User: The target is a cobalamin biosynthesis protein from Bacillales.

Target sequence: MATWDLRGMKHHVLICNGGTCLRHGGDDVTTAVREEIARLGLDDAVHTTRTRCNGRCQDACVMIVYPQGIWYRQMTPERAKEVVRAHLGEGVPMREWATYEYEGELVLTPAGEREAPSGKRKTEHAAKGVKG

Starting nanobody, numbered sequentially along the chain: DVQLVESGGGLVQPGGSLRLSCAASGRTSDTKAEGWFRQAPGKEREFIGAIGVLTGSTYYAVSEKGRFTISRDNSKNTLYLQMNSLRPEDTAVYYCAADTFGIRAGREEFYAYWGQGTLVTVSS

Model: All structures and outcomes here are computed predictions, not laboratory measurements.

User: The first round makes K32Y in the nanobody's CDR1, where Lys32 grazes the target's Gly89 and Glu90. What happens?

Model: Predicted affinity decreases, so the starting design remains the reference, our running best. The variant has no reliable pose. Lysine's positive charge may suit the acidic Glu90 better than an aromatic ring does.

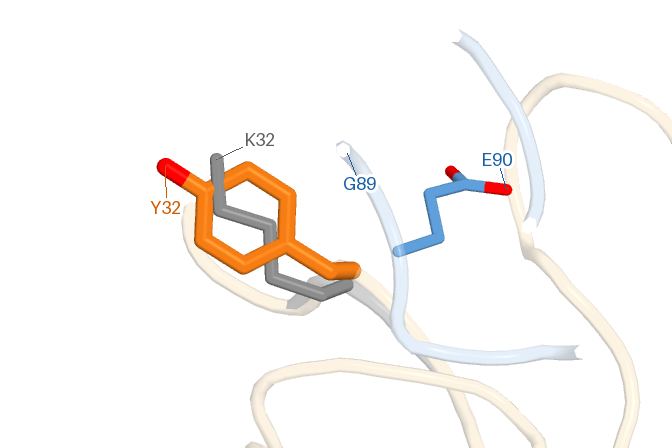
K32Y overlaid on the earlier pose near target Gly89 and Glu90, with the old side chain gray, the new one orange and target residues blue. Here and below, any dashes link polar atoms that lie close in one sampled model; the text goes by what most predictions agree on, which may be fewer bonds.

User: What about G52S with I103M? Gly52 in CDR2 skims the target's Glu90 and Val92. Ile103 in CDR3 rests against target Lys10, and its backbone hydrogen-bonds to His11 and Gln68.

Model: The pair is inferior by the score. The nanobody cannot be placed with confidence, and neither edit can be blamed alone.

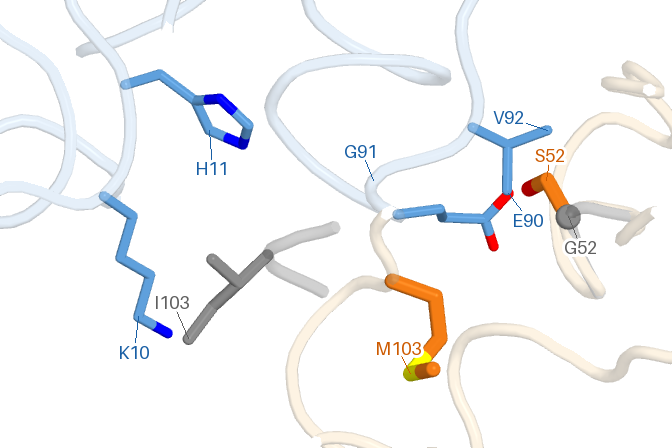
G52S and I103M overlaid on the earlier pose, with target Lys10, His11, Glu90 and Val92.

User: And T58R with F101L? Thr58 lightly touches the target's Val92 and Pro93, while Phe101 just reaches its Lys10.

Model: The modelled interaction gets much stronger, and this becomes the reference. Arg58 keeps the same faint contacts and Leu101 has no consistent partner, so the contacts do not explain the gain.

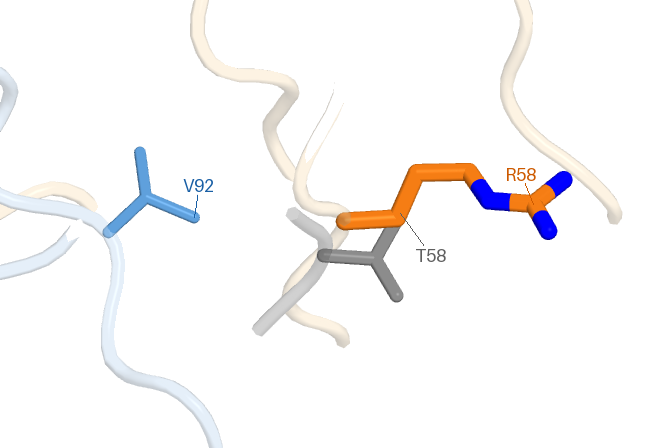
T58R beside target Val92.

User: Leu54 hydrogen-bonds to the target's Glu90 through its backbone. How does L54F fare?

Model: Predicted affinity decreases sharply, and Leu54 stays. No dependable pose emerges. A backbone bond needs no particular side chain, so the cause is unclear.

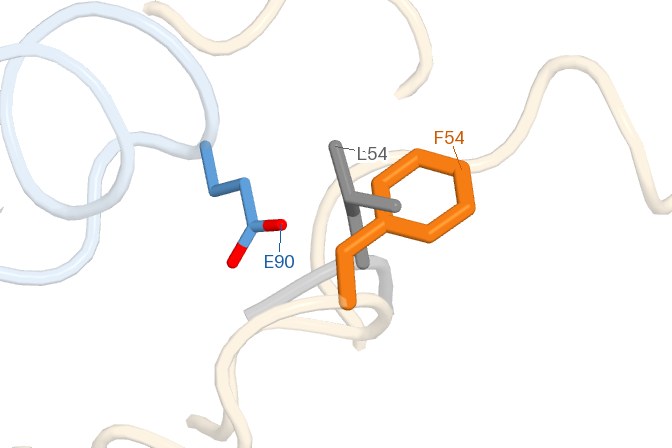
L54F beside target Glu90.

User: What does L101T do, given that Leu101 makes no lasting contact with the target?

Model: It is superior by the score and joins the reference. Thr101 brushes the target's Lys10. A small polar side chain may suit this lightly engaged position better than a hydrophobic one.

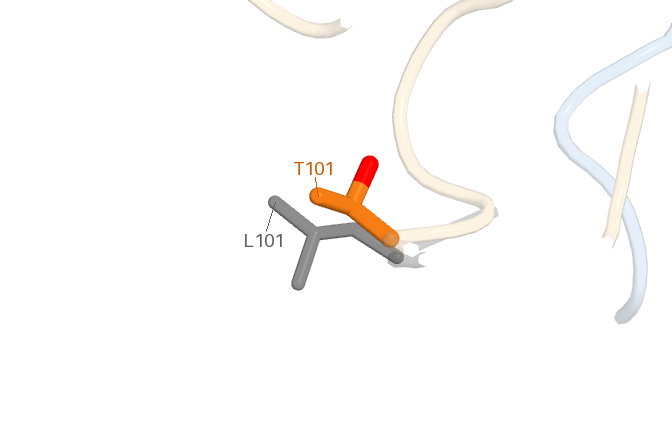
L101T, with no target residue near enough to draw.

User: This round pairs S57A with R104D. Ser57 grazes the target's Ala86, Val92 and Met94, and Arg104 lies against its Gln68. The result?

Model: Predicted affinity increases, and both edits carry forward. Ala57 settles against Val92, while Asp104 still meets Gln68. The binder's Ile103 regains its backbone bond to Gln68, though Ala105 loses its packing with Val92. Alanine may suit the hydrophobic patch, or aspartate the region around target Lys10, but the edits are not separated.

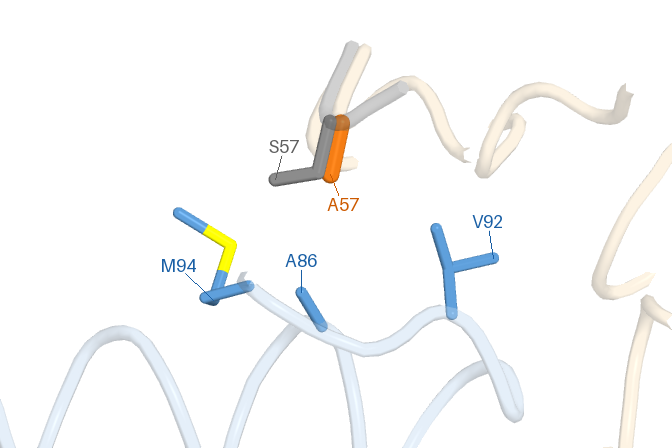
S57A among target Ala86, Val92 and Met94.

User: What about A57Y with A105Q? Ala57 sits against target Val92, and Ala105 shares a backbone-to-backbone hydrogen bond with target Gly91.

Model: The modelled interaction gets much weaker. Tyr57 hydrogen-bonds to the target's Glu82 and contacts Ala86 and Met94. Gln105 keeps the Gly91 bond, touches Val92 and bonds to the backbone of target Glu90. Despite the added contacts, the larger side chains may be costly to accommodate.

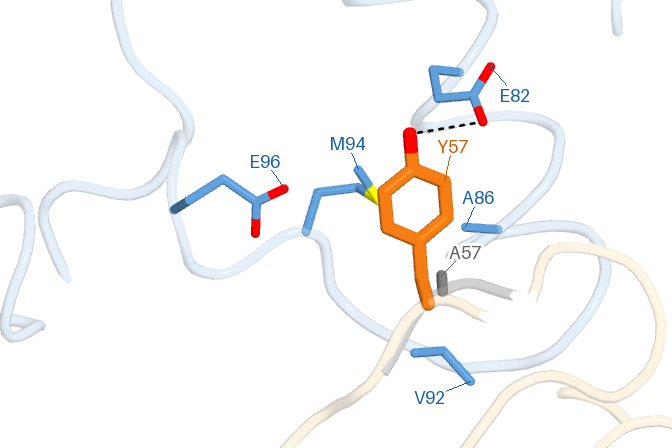
A57Y with target Glu82, Ala86, Val92 and Met94.

User: And T55N with R58L? Thr55 nestles against the target's Arg85, Ala86 and Glu90, bonding to Glu90 through both backbone and side chain. Arg58 skims target Val92 and Pro93.

Model: By the score, this variant is far inferior. Asn55 keeps the backbone bond, but its side chain bonds to target Glu82 instead, and the binder's Val53 loses its bond to Glu90. Leu58 contacts what arginine did. The loosened hold on Glu90 is a plausible cause, although T55N is not tested alone.

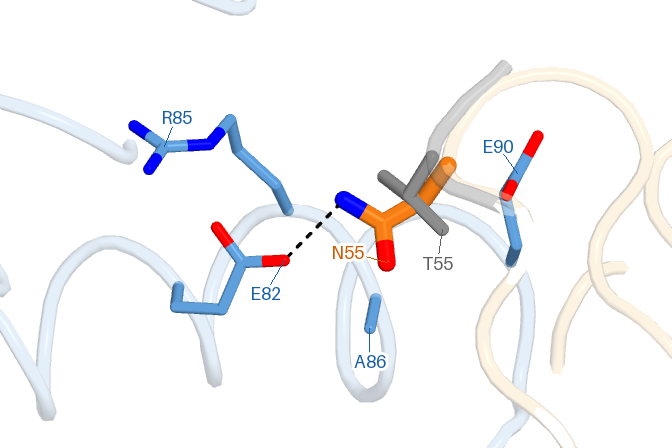
T55N with target Glu82, Arg85, Ala86 and Glu90.

User: How do I51M and G52D fare together? Ile51 and Gly52 both just reach target Val92, and Gly52 also grazes Glu90.

Model: Predicted affinity decreases steeply. There is no trustworthy pose to inspect, but aspartate could crowd the loop and repel Glu90. Methionine's share is unknown.

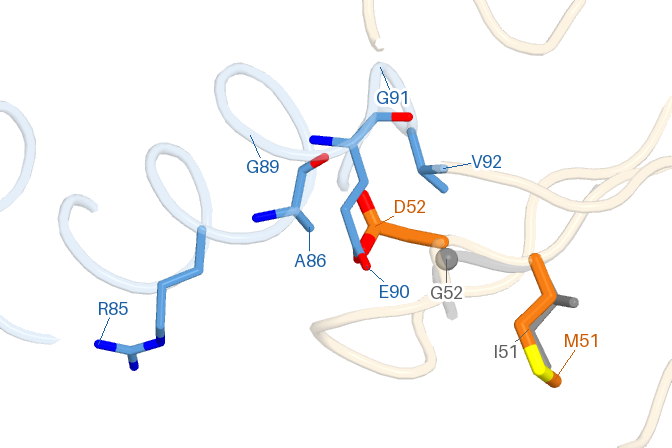
I51M and G52D overlaid on the earlier pose, near target Ala86, Glu90 and Val92.

User: Suppose G52S comes with L54N, changing the glycine beside target Glu90 and Val92 and the leucine whose backbone bonds to Glu90?

Model: The modelled interaction gets weaker. Both new side chains hydrogen-bond to Glu90, and Ser52 leans on Val92, but the binder's Thr55 loses its bonds and packing with Glu90. The new donors seem to displace a better arrangement.

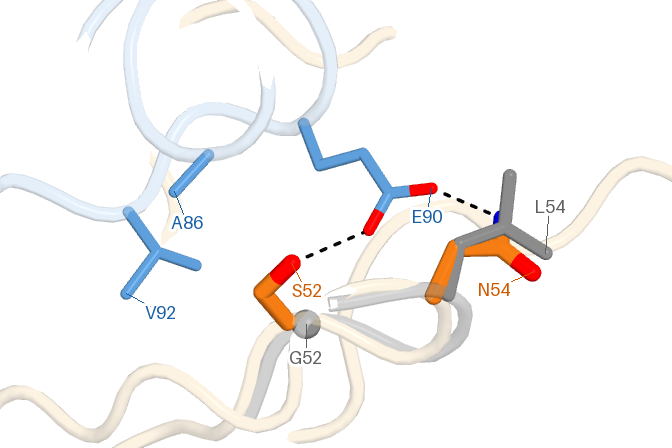
G52S and L54N with target Ala86, Glu90 and Val92.

User: What about R58T with A112K? Arg58 only brushes the target's Val92 and Pro93, and Ala112 has no regular target partner.

Model: Predicted affinity is essentially unchanged, so the reference stands. Thr58 makes the same light contacts, Lys112 finds no stable partner, and the binder's Ala57 loses its packing with Val92. Arginine may be dispensable at 58, unless Lys112 masks its loss.

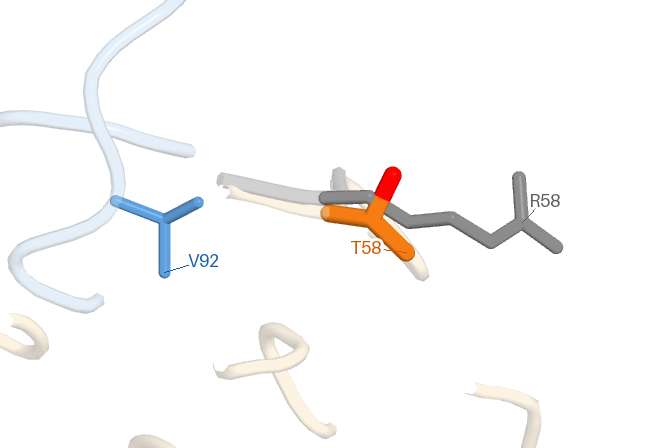
R58T beside target Val92.

User: And K32N with I103Y? In the reference, Lys32 lies against target Glu90, while Ile103 contacts target Lys10 and makes backbone bonds to His11 and Gln68.

Model: That combination is inferior by the score. Both replacements preserve those contacts. The binder's Asp104 gains a hydrogen bond to Gln68, but Thr101 loses a backbone bond it has to Lys10 in the reference. That loss, or removing a positive charge near Glu90, could be responsible.

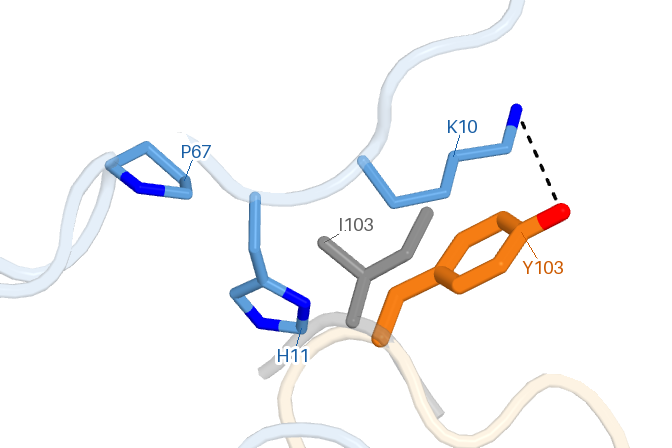
I103Y with target Lys10, His11 and Pro67.

User: What does L54Y do at the leucine whose backbone bonds to target Glu90?

Model: The modelled interaction stays about as strong, and the reference keeps leucine. Tyr54 retains the bond and also rests against Glu90. Ring size alone therefore seems unable to explain the phenylalanine result, which may reflect the missing hydroxyl or the different reference in that round.

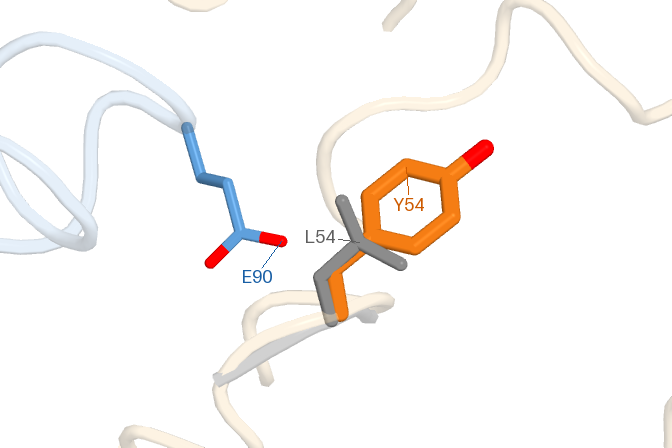
L54Y beside target Glu90.

User: How about G52Y with G102E? Gly52 skims target Glu90 and Val92, and Gly102 pairs its backbone with that of target Gly91.

Model: There is a large decrease in predicted affinity. The pose is uncertain, but replacing both glycines may add bulk where the loops need to approach closely.

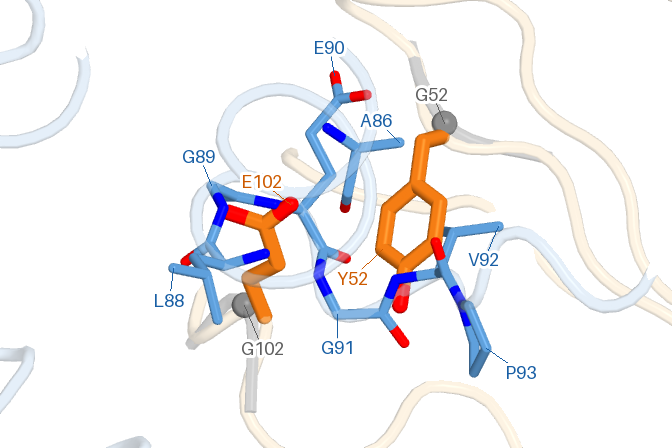
G52Y and G102E overlaid on the earlier pose, near target Glu90, Gly91 and Val92.

User: And G52K with T55D? Gly52 grazes target Glu90 and Val92, while Thr55 bonds to Glu90 and contacts Arg85 and Ala86.

Model: This pair is far inferior by the score and yields no reliable placement. Lysine may not fit at 52, and aspartate would replace a hydrogen-bond donor with a negative charge beside Glu90.

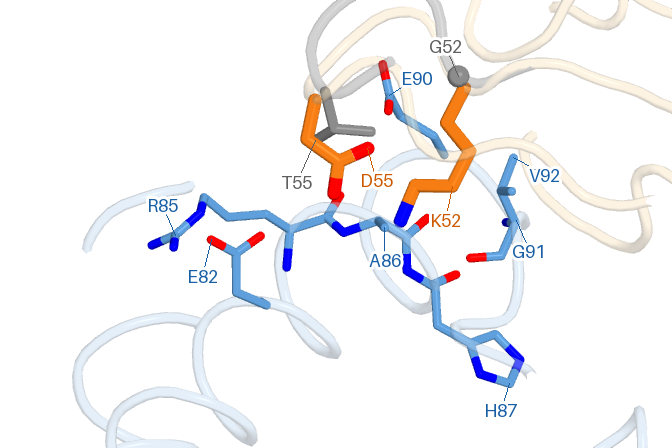
G52K and T55D overlaid on the earlier pose, near target Arg85, Ala86, Glu90 and Val92.

User: What happens with G102E alone, at the glycine bonded to the backbone of target Gly91?

Model: The modelled interaction gets weaker. Glu102 keeps that bond, forms a salt bridge with target Lys10, makes a backbone bond to His11 and touches Gly89 and Glu90. These contacts do not explain the decline, so perhaps the loop needs glycine's flexibility. The steeper drop with G52Y included suggests that tyrosine carries its own penalty.

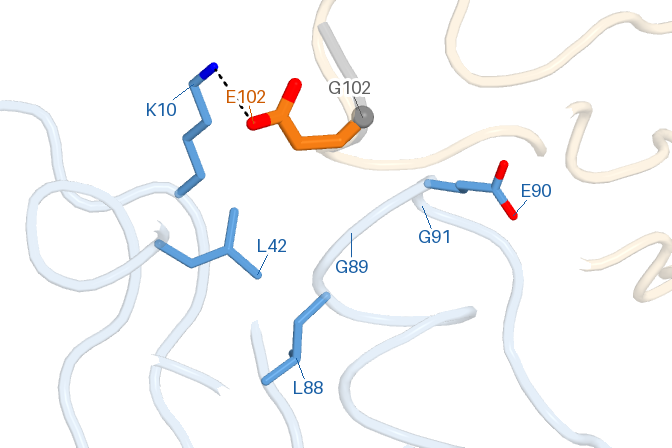
G102E with target Lys10, Gly89, Glu90 and Gly91.

User: Which design ranks highest overall, and what does this target want from a binder?

Model: The round six design, carrying S57A, T58R, F101T and R104D, is far superior to the start by the score, and its interface is confidently predicted.

Its sequence: DVQLVESGGGLVQPGGSLRLSCAASGRTSDTKAEGWFRQAPGKEREFIGAIGVLTGARYYAVSEKGRFTISRDNSKNTLYLQMNSLRPEDTAVYYCAADTTGIDAGREEFYAYWGQGTLVTVSS

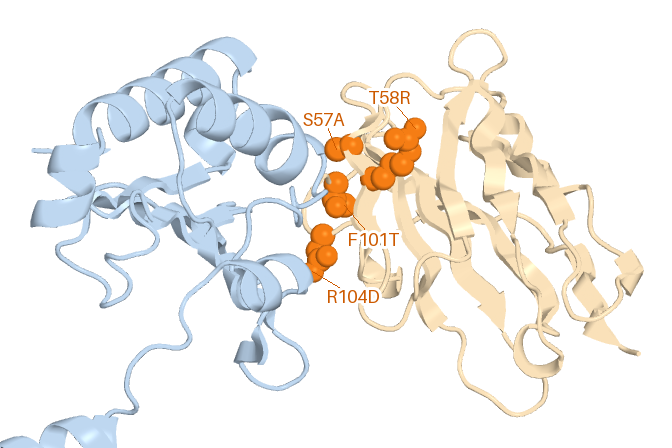
The whole complex, with the target pale blue, the binder pale orange and side chains that differ from the start as orange spheres.

The predictions favor a CDR2 that holds the target's helical Glu90 through the backbones of Val53, Leu54 and Thr55 and the hydroxyl of Thr55, with CDR1's Lys32 alongside. They favor glycine at binder position 52, where every variant with a replacement ranks lower, though each includes another edit. A small Ala57 meets target Val92, Tyr59 lies against target Pro93 and Arg95, and framework Val62 contacts target Glu103.

In CDR3, the favored hydrogen bonds run through the backbone: Thr101 to target Lys10, Gly102 and Ala105 to target Gly91, and Ile103 to target His11 and Gln68. The predictions prefer a small polar residue at 101 and glycine at 102, and accept aspartate at 104. They argue against phenylalanine at 54, enlarging 57 and 105 together, and new polar groups that disturb the existing bonds to Glu90, even when those edits add contacts.